Mutational notes on a nanobody designed against a Streptomyces YbjQ family protein

Target sequence: MAIDLPYPVNVVTVDIPRREDPVAHSWTVWGDPVRGADAALSSLSVRAAGLGAQEVIGVRLLVLPMALMAYGTAIRYA

Starting nanobody: EVQLQASGGGFVQPGGSLRLSCAASGSISRFYYMGWFRQAPGKEREFVSAISTSDPSISYYADSVKGRFTISRDNSKNTVYLQMNSLRAEDTATYYCAPIGSRSGSGRYDYWGQGTQVTVSS

Predicted complex (target, then binder):
């Protein structure tokens, strides 16, 4: 059976917070440089979750010489 | 297809310890991380901890559990553990294990299973 793998924190490319609640904190977060886009997004999601984020917006991939690194704006709502 | 079974929950007094296990029916190497999540009644499911499937020295923890919980895994059995020390009432929840990410990009997974109940009460 095909099922979606869970991410601890949603990572999205849009630049607008996805919940109607007020934003309490926002900060820049990045994952580890890794091979593969899915690995980079997974690393970002896990890293952000450990830092208390509830989602990461504005997510982009940075191309490095042998790796990709995902980064974005972590959001914690009030 | 890999199936995951969380176990090891129970009733414990504040300050006590429990060790949870997550047994996989097959290889977990296609996933980037294995994770623990928990859900208390009336609350959203929240991230607890994750461990890399390729490098077990790489692990992450929610701030609320850092210093009290330790995630680890047994290379020979595809089993992931969560050692929970210094338990508090707010740790009461059903605990679930699940993979995080997939190396193939095609694996989809929305099965959380039954979880294992942890109750911390005096």
């Amino acid at each position: 059976m095909a099922i979606d793998l869970p991410y601890p924190v949603n990572v999205v490319t849009v630049d607008i917070p996805r919940r109607e609640d007020p934003v309490a904190h926002s900060w820049t977060v990045w994952g580890d440089p890794v091979r593969g886009a899915d690995a980079a997004l997974s690393s970002l999601s896990v890293r952000a979750a450990g830092l208390g984020a509830q989602e990461v917006i504005g997510v982009r991939l940075l191309v490095l010489p042998m790796a990709l690194m995902a980064y974005g704006t972590a959001i914690r709502y009030a | 297809e890999v199936q995951l079974q969380a176990s090891g929950g129970g009733f414990v007094q504040p300050g006590g310890s429990l060790r949870l296990s997550c047994a996989a029916s097959g290889s977990i190497s296609r996933f980037y991380y294995m994770g623990w999540f928990r859900q208390a009644p009336g609350k959203e499911r929240e991230f607890v901890s994750a461990i890399s499937t390729s490098d077990p020295s790489i692990s992450y923890y929610a701030d609320s559990v850092k210093g009290r919980f330790t995630i680890s895994r047994d290379n020979s059995k595809n089993t992931v553990y969560l050692q929970m020390n210094s338990l508090r009432a707010e740790d009461t929840a059903t605990y679930y294990c699940a993979p995080i990410g997939s190396r193939s990009g095609s694996g989809r997974y929305d099965y959380w299973g039954q979880g294992t109940q942890v109750t911390v009460s005096s």

The site on the YbjQ family protein comprised a loop running from Ile3 to Pro8, a helical face from Asp38 to Gly50, nearby loop residues including Asp32 and Val34, and Arg76 on a strand. Numbering is sequential along each chain, with no antibody scheme applied. All structures and scored effects came from computational prediction, without experimental confirmation. Mutations were always in the nanobody, and each variant was compared with the baseline, the best design up to that point.

The first variant combined Gly101Thr and Arg103Ala in CDR3, and predicted affinity rose sharply. The starting design had no reliable placement on the target. Now Thr101 lay against target Pro6 and hydrogen bonded to its backbone, including a main-chain pairing, while Ala103 rested on target Tyr7. Threonine may have steadied the loop and alanine relieved crowding, but their contributions were not separated. This became the baseline.

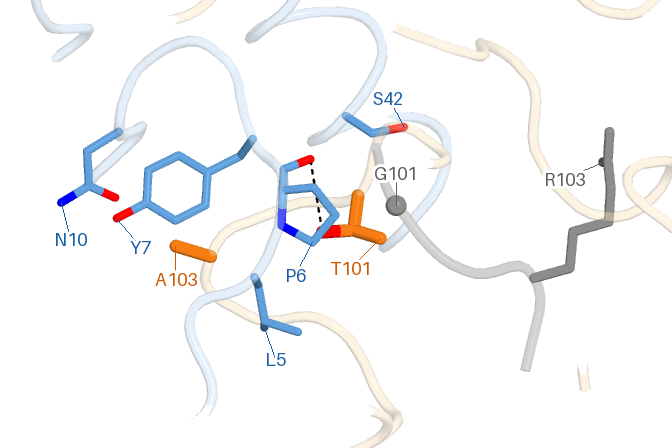
Gly101Thr and Arg103Ala near target Pro6, Tyr7 and Ser42, with old side chains in gray, new ones in orange and target residues in blue. Only one of the repeated predictions is pictured each time, with dashes for its possible hydrogen bonds; the description keeps to bonds found in a majority of the models.

Asp110Ser, also in CDR3, was inferior by the score and was dropped. The aspartate had only grazed target Ile3, and serine made no lasting contact. The neighboring nanobody Tyr111 lost its packing on target Leu5, so Asp110 may have helped to position it.

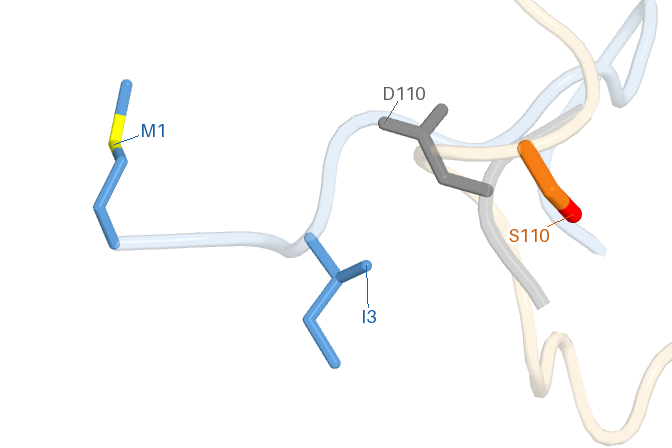
Asp110Ser beside target Met1 and Ile3.

Ser54Asp in CDR2 left the score essentially unchanged. Neither residue engaged the target consistently, which probably explained why the added charge was tolerated. The baseline was kept.

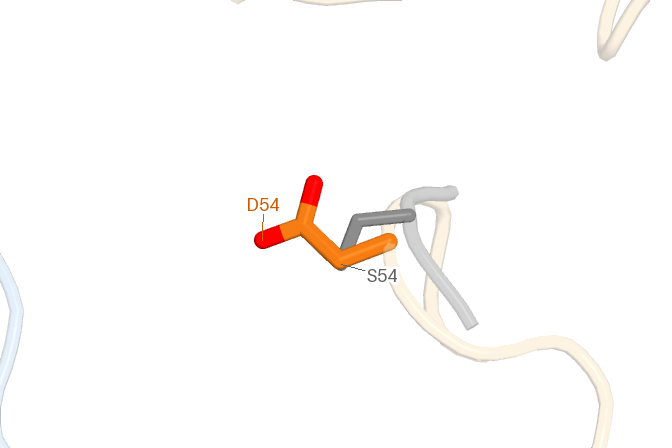
Ser54Asp, with no target residue near enough to draw.

With Ile100Pro and Tyr111Asp together in CDR3, predicted affinity fell steeply. Ile100 had packed on target Pro8, and Tyr111 on target Leu5 and Pro6, but the variant could not be placed reliably and was discarded. Proline restricts the backbone and aspartate puts charge against a nonpolar surface, so either could have been responsible.

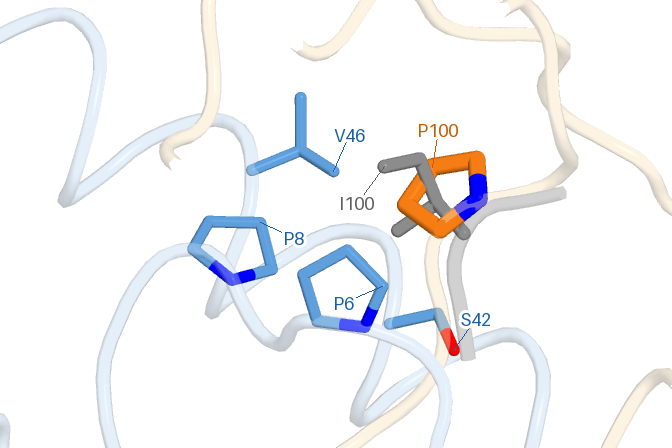
Ile100Pro among target Pro6, Pro8, Ser42 and Val46.

The CDR3 pair Asp110Glu and Tyr111Asp was far inferior by the score and was rejected. No dependable complex emerged. Glutamate preserved the charge at a position that merely brushed target Ile3, making the loss of the aromatic ring over target Leu5 and Pro6 the likelier cause.

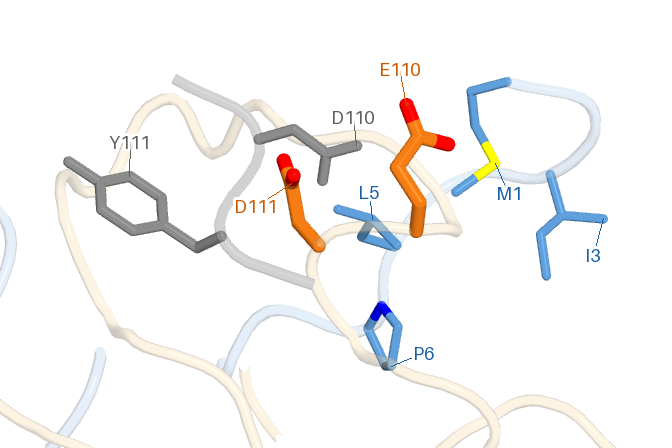
Tyr111Asp and Asp110Glu near target Ile3, Leu5 and Pro6.

Tyr33Lys in CDR1, made with Tyr109Phe in CDR3, caused a large fall in predicted affinity. The binding mode became uncertain, and neither was kept. Tyr33 had hydrogen bonded to target Asp32 and packed on target Ser43 and Val46, whereas Tyr109 had only skimmed target Ile3 and Leu5. Lysine could in principle pair with the aspartate, but probably made a poor substitute for a ring against the helix.

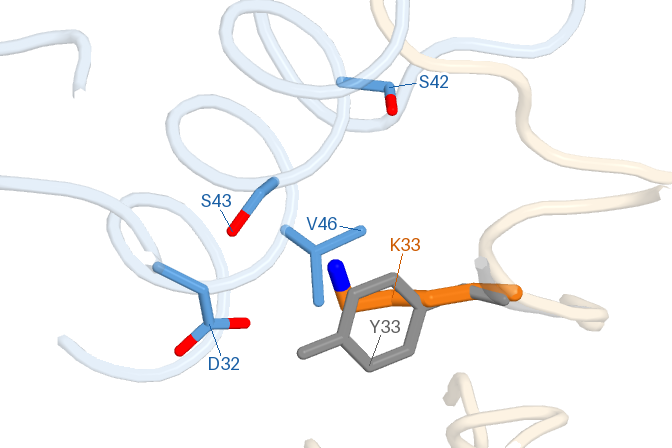
Tyr33Lys overlaid on the baseline pose, with target Asp32, Ser43 and Val46.

Next came Ile100Leu and Tyr111Phe in CDR3, a variant that was much inferior by the score. It had no well-defined pose and was set aside. Both residues remained able to make nonpolar contacts, so hydrophobicity alone seemed insufficient. The branching of isoleucine at target Pro8 might have mattered, as might the tyrosine hydroxyl near target Leu5 and Pro6.

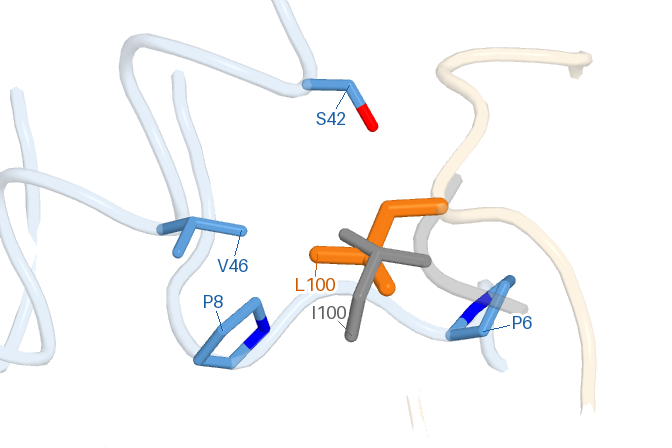
Ile100Leu among target Pro6, Pro8, Ser42 and Val46.

Predicted affinity fell when Thr101Gly and Ala103Ser were combined in CDR3. Glycine lost the hydrogen bonds to target Pro6 and kept only glancing contacts, while serine gave up the packing on target Tyr7 and just reached Asp38. Nanobody Tyr32 gained contact with target Asp38, framework Phe37 shifted from target Pro6 and Tyr7 to Pro8, and framework Lys66 lost its hydrogen bond to target Gly50. The baseline stood. Because a pose survived with glycine restored, removing Arg103 had probably contributed to the original gain.

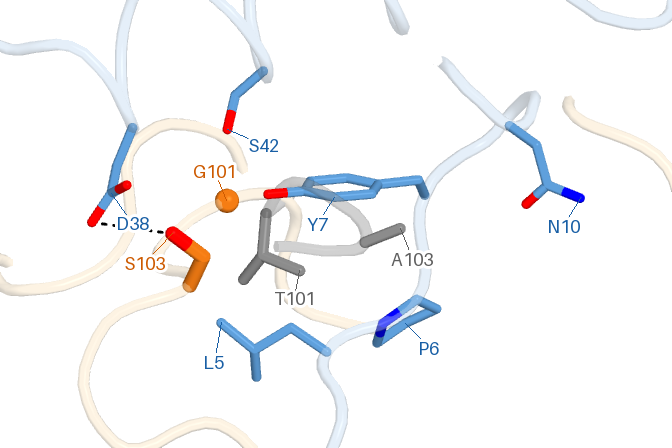
Thr101Gly and Ala103Ser near target Pro6, Tyr7, Asp38 and Ser42.

A variant carrying Tyr32Arg in CDR1 with Gly105Ala and Tyr111Ile in CDR3 proved far inferior by the score. Its placement was unresolved, and it was abandoned. Tyr32 had covered target Val34 and Ala39, Tyr111 had covered Leu5 and Pro6, and Gly105 had lightly touched Leu5 and Asp38. Two flat packing surfaces and some loop flexibility were removed at once, so no single cause could be assigned.

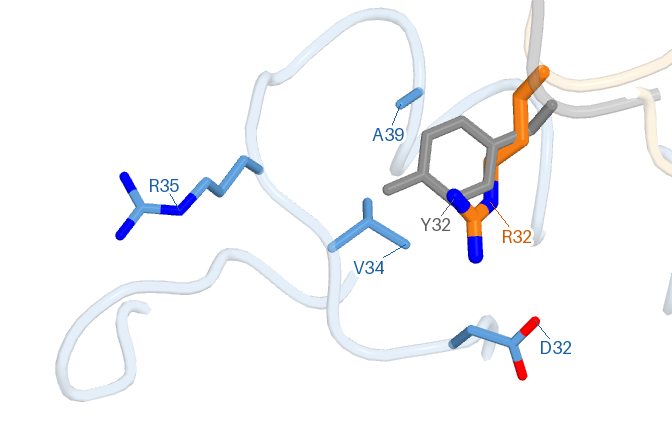
Tyr32Arg near target Asp32, Val34, Arg35 and Ala39.

Thr101Tyr alone, in CDR3, made predicted affinity fall sharply and was not retained. The model no longer settled on a complex. Threonine had sat close enough to target Pro6 to pair backbones, and a large ring probably could not fit that arrangement.

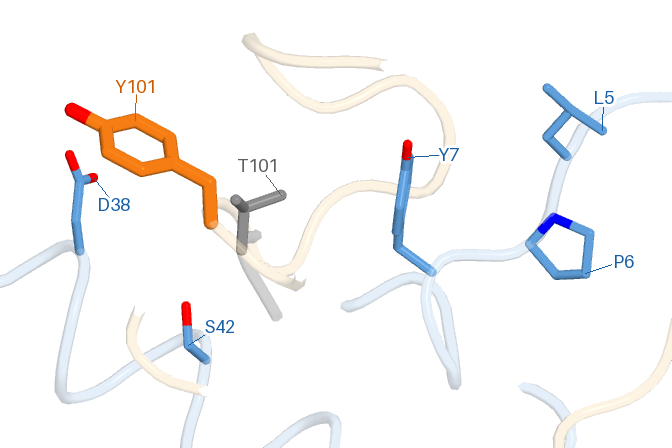
Thr101Tyr among target Pro6, Tyr7, Asp38 and Ser42.

Pro99Met, near the base of CDR3, was greatly inferior by the score and was also dropped. Proline had made only marginal contact with target Pro6, too little to explain why the variant lacked a reliable pose. Its rigid ring may have set the path of the following residues.

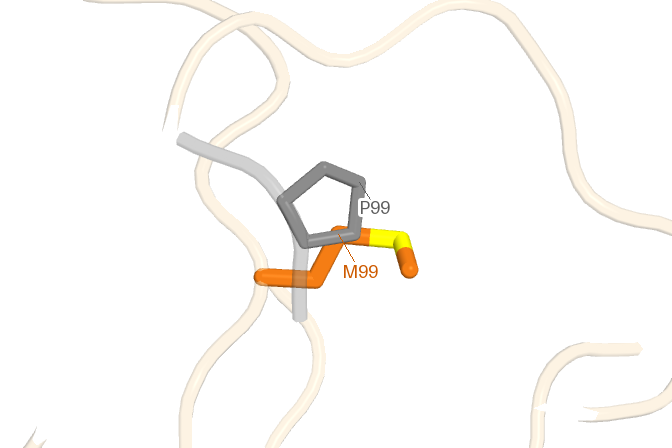
Pro99Met, with no target residue within drawing distance.

Ser54Asp in CDR2 was then combined with Ser102Leu and Arg108Lys in CDR3, and predicted affinity rose. Ser102 had packed only on target Leu41, whereas leucine reached Tyr7, Leu41 and Ser42 and hydrogen bonded through its backbone to Asp38. Asp54 stayed clear of the target, and Lys108 lost the arginine's faint contact with Ile3. Nanobody Tyr32 gained a hydrogen bond to target Asp32 and packing on Asp32 and Ser43. Thr101 lost one bond to target Pro6 but kept the main-chain pairing and now bonded to Asp38. Leucine bridging the target's loop and helix was the most plausible cause, though it was not tested alone. All three mutations entered the baseline.

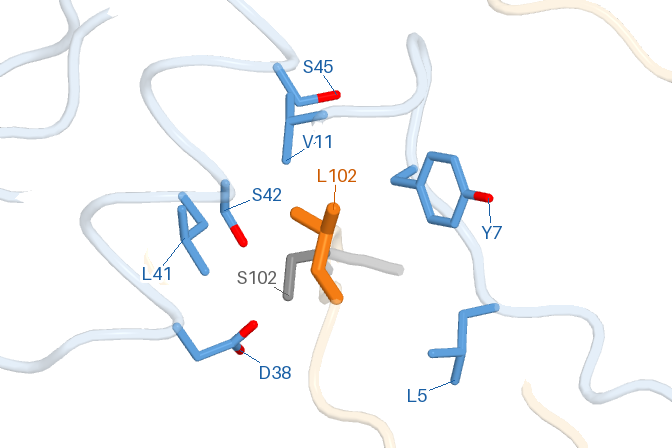
Ser102Leu among target Tyr7, Asp38, Leu41 and Ser42.

For Ile100Leu with Leu102Val in CDR3, the fall in predicted affinity was large. No trustworthy pose remained, and the pair was rejected. In this baseline Ile100 packed on target Pro8, Ser42 and Val46, with a backbone hydrogen bond to Ser42. Leucine may have fitted there poorly, and the shorter, beta-branched valine may have been unable to span target Tyr7 and Leu41.

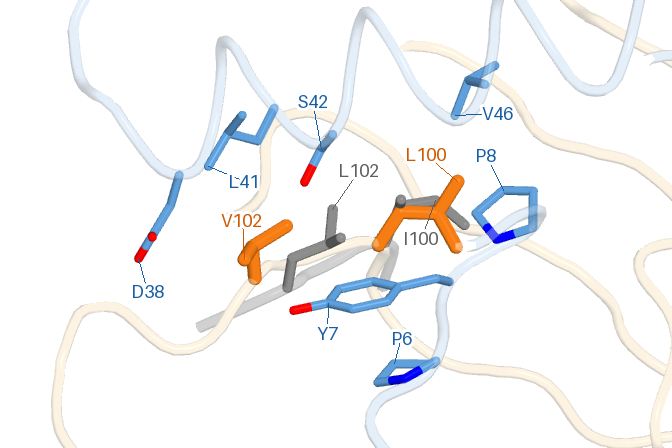
Leu102Val and Ile100Leu near target Tyr7, Pro8, Leu41, Ser42 and Val46.

Thr101Gly, this time on its own, was far inferior by the score. Glycine made a backbone hydrogen bond to target Ser42 but lost the contacts with Pro6 and Asp38. In CDR1, nanobody Tyr32 also let go of target Asp32 and Val34, suggesting that threonine helped to seat more than its own loop. Thr101 was retained.

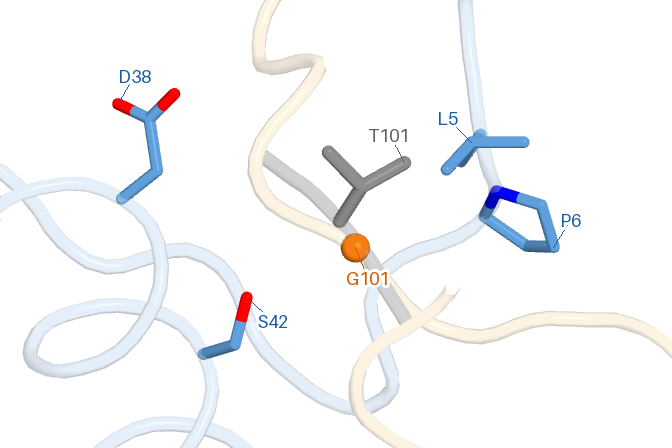
Thr101Gly near target Leu5, Pro6, Asp38 and Ser42.

Ser52Asn in CDR2 was superior by the score and became part of the baseline. Neither residue held a contact with the target. Elsewhere, framework Asp63 gained a salt bridge to target Arg76, while nanobody Tyr33 lost its hydrogen bond to target Asp32. A small shift in seating was possible, but the contacts did not show how asparagine would cause it.

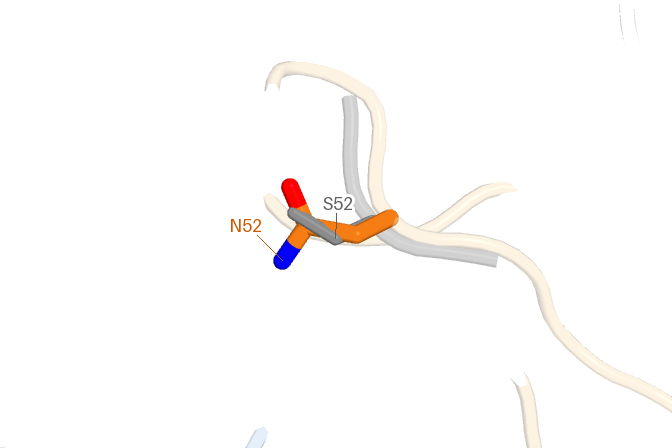
Ser52Asn, with no target residue close enough to show.

Tyr33Ala in CDR1 and Ala98Gly in CDR3 together brought a steep fall in predicted affinity. The complex became ill defined, and neither was adopted. Tyr33 had packed on target Val46 and Ala98 on target Pro6, so the truncations presumably weakened packing on both helix and loop.

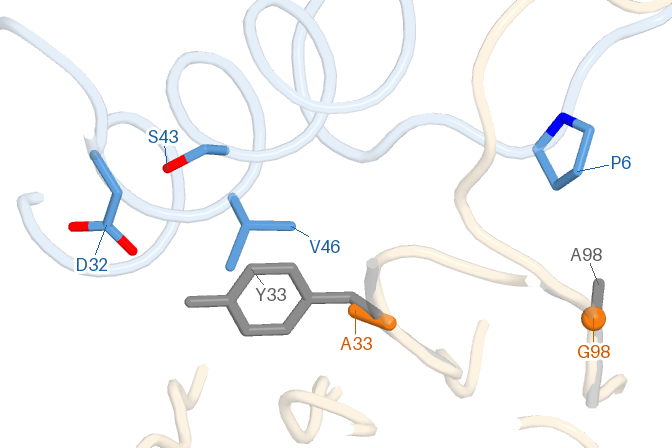
Tyr33Ala and Ala98Gly overlaid on the baseline pose, with target Pro6, Ser43 and Val46.

Tyr32Arg in CDR1, with Thr101Met and Ala103Phe in CDR3, was far inferior by the score and was discarded. Arginine still packed on target Val34 and Ala39 but lost Asp32 and Ser43. Methionine kept the contacts with target Pro6 but not the hydrogen bond to Asp38. Phenylalanine packed on target Asp38 and Leu41, while the backbone bonds from positions 102 and 103 to Asp38 disappeared. Nanobody Tyr33 gained contacts with target Asp32, Ser42 and Ser43, but framework Tyr60 lost its bond to Arg47 and its packing on Gly50. The added bulk may have displaced CDR3 from Asp38, though the three effects could not be disentangled.

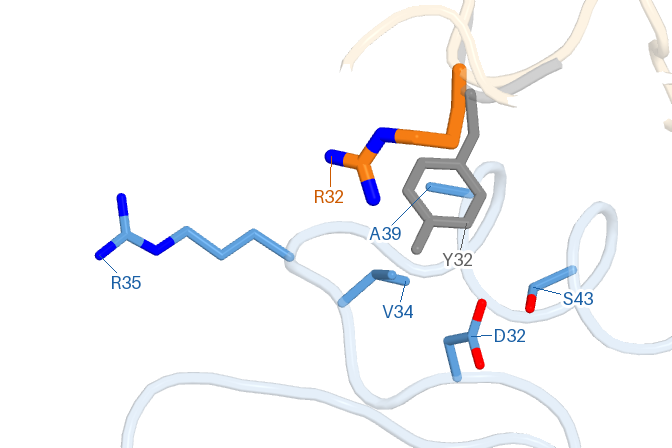
Tyr32Arg near target Asp32, Val34, Ala39 and Ser43.

The best design overall carried Ser52Asn, Ser54Asp, Gly101Thr, Ser102Leu, Arg103Ala and Arg108Lys. It was far superior to the start by the score, and its interface was predicted with confidence.

Final nanobody: EVQLQASGGGFVQPGGSLRLSCAASGSISRFYYMGWFRQAPGKEREFVSAINTDDPSISYYADSVKGRFTISRDNSKNTVYLQMNSLRAEDTATYYCAPITLASGSGKYDYWGQGTQVTVSS

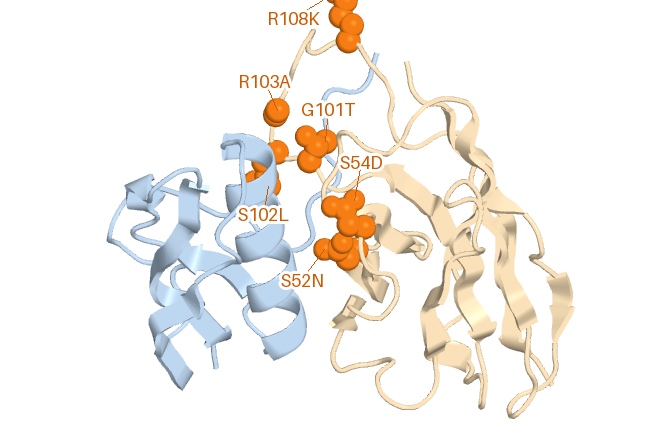
The whole final complex, with the target in pale blue, the nanobody in pale orange and side chains that differ from the start as orange spheres.

For this target, the predictions favored a closely fitted CDR3 between the Pro6 loop and the helix. That meant isoleucine at 100 against target Pro8 and Val46, a compact hydroxyl-bearing threonine at 101 linking Pro6 and Asp38, leucine at 102 across Tyr7 and Leu41, and a small residue at 103 whose backbone could reach Asp38. Pro99 and Asp110 appeared to support this arrangement, and asparagine was preferred at 52 for reasons that remained unclear.

Around that core, the favored designs kept aromatic rings: Tyr32 on target Val34 and Ala39, Tyr33 on Val46, and Tyr111 on Leu5 and Pro6, although these were only ever mutated alongside other positions. Framework Phe37, Phe47, Tyr60 and Trp112 added packing, and nanobody Arg45 and Asp63 formed salt bridges with target Asp4 and Arg76, all untested by mutation. The predictions argued against glycine or bulk at 101, against replacing Pro99 and, less directly, against large residues at 103 or the loss of the contacting tyrosines.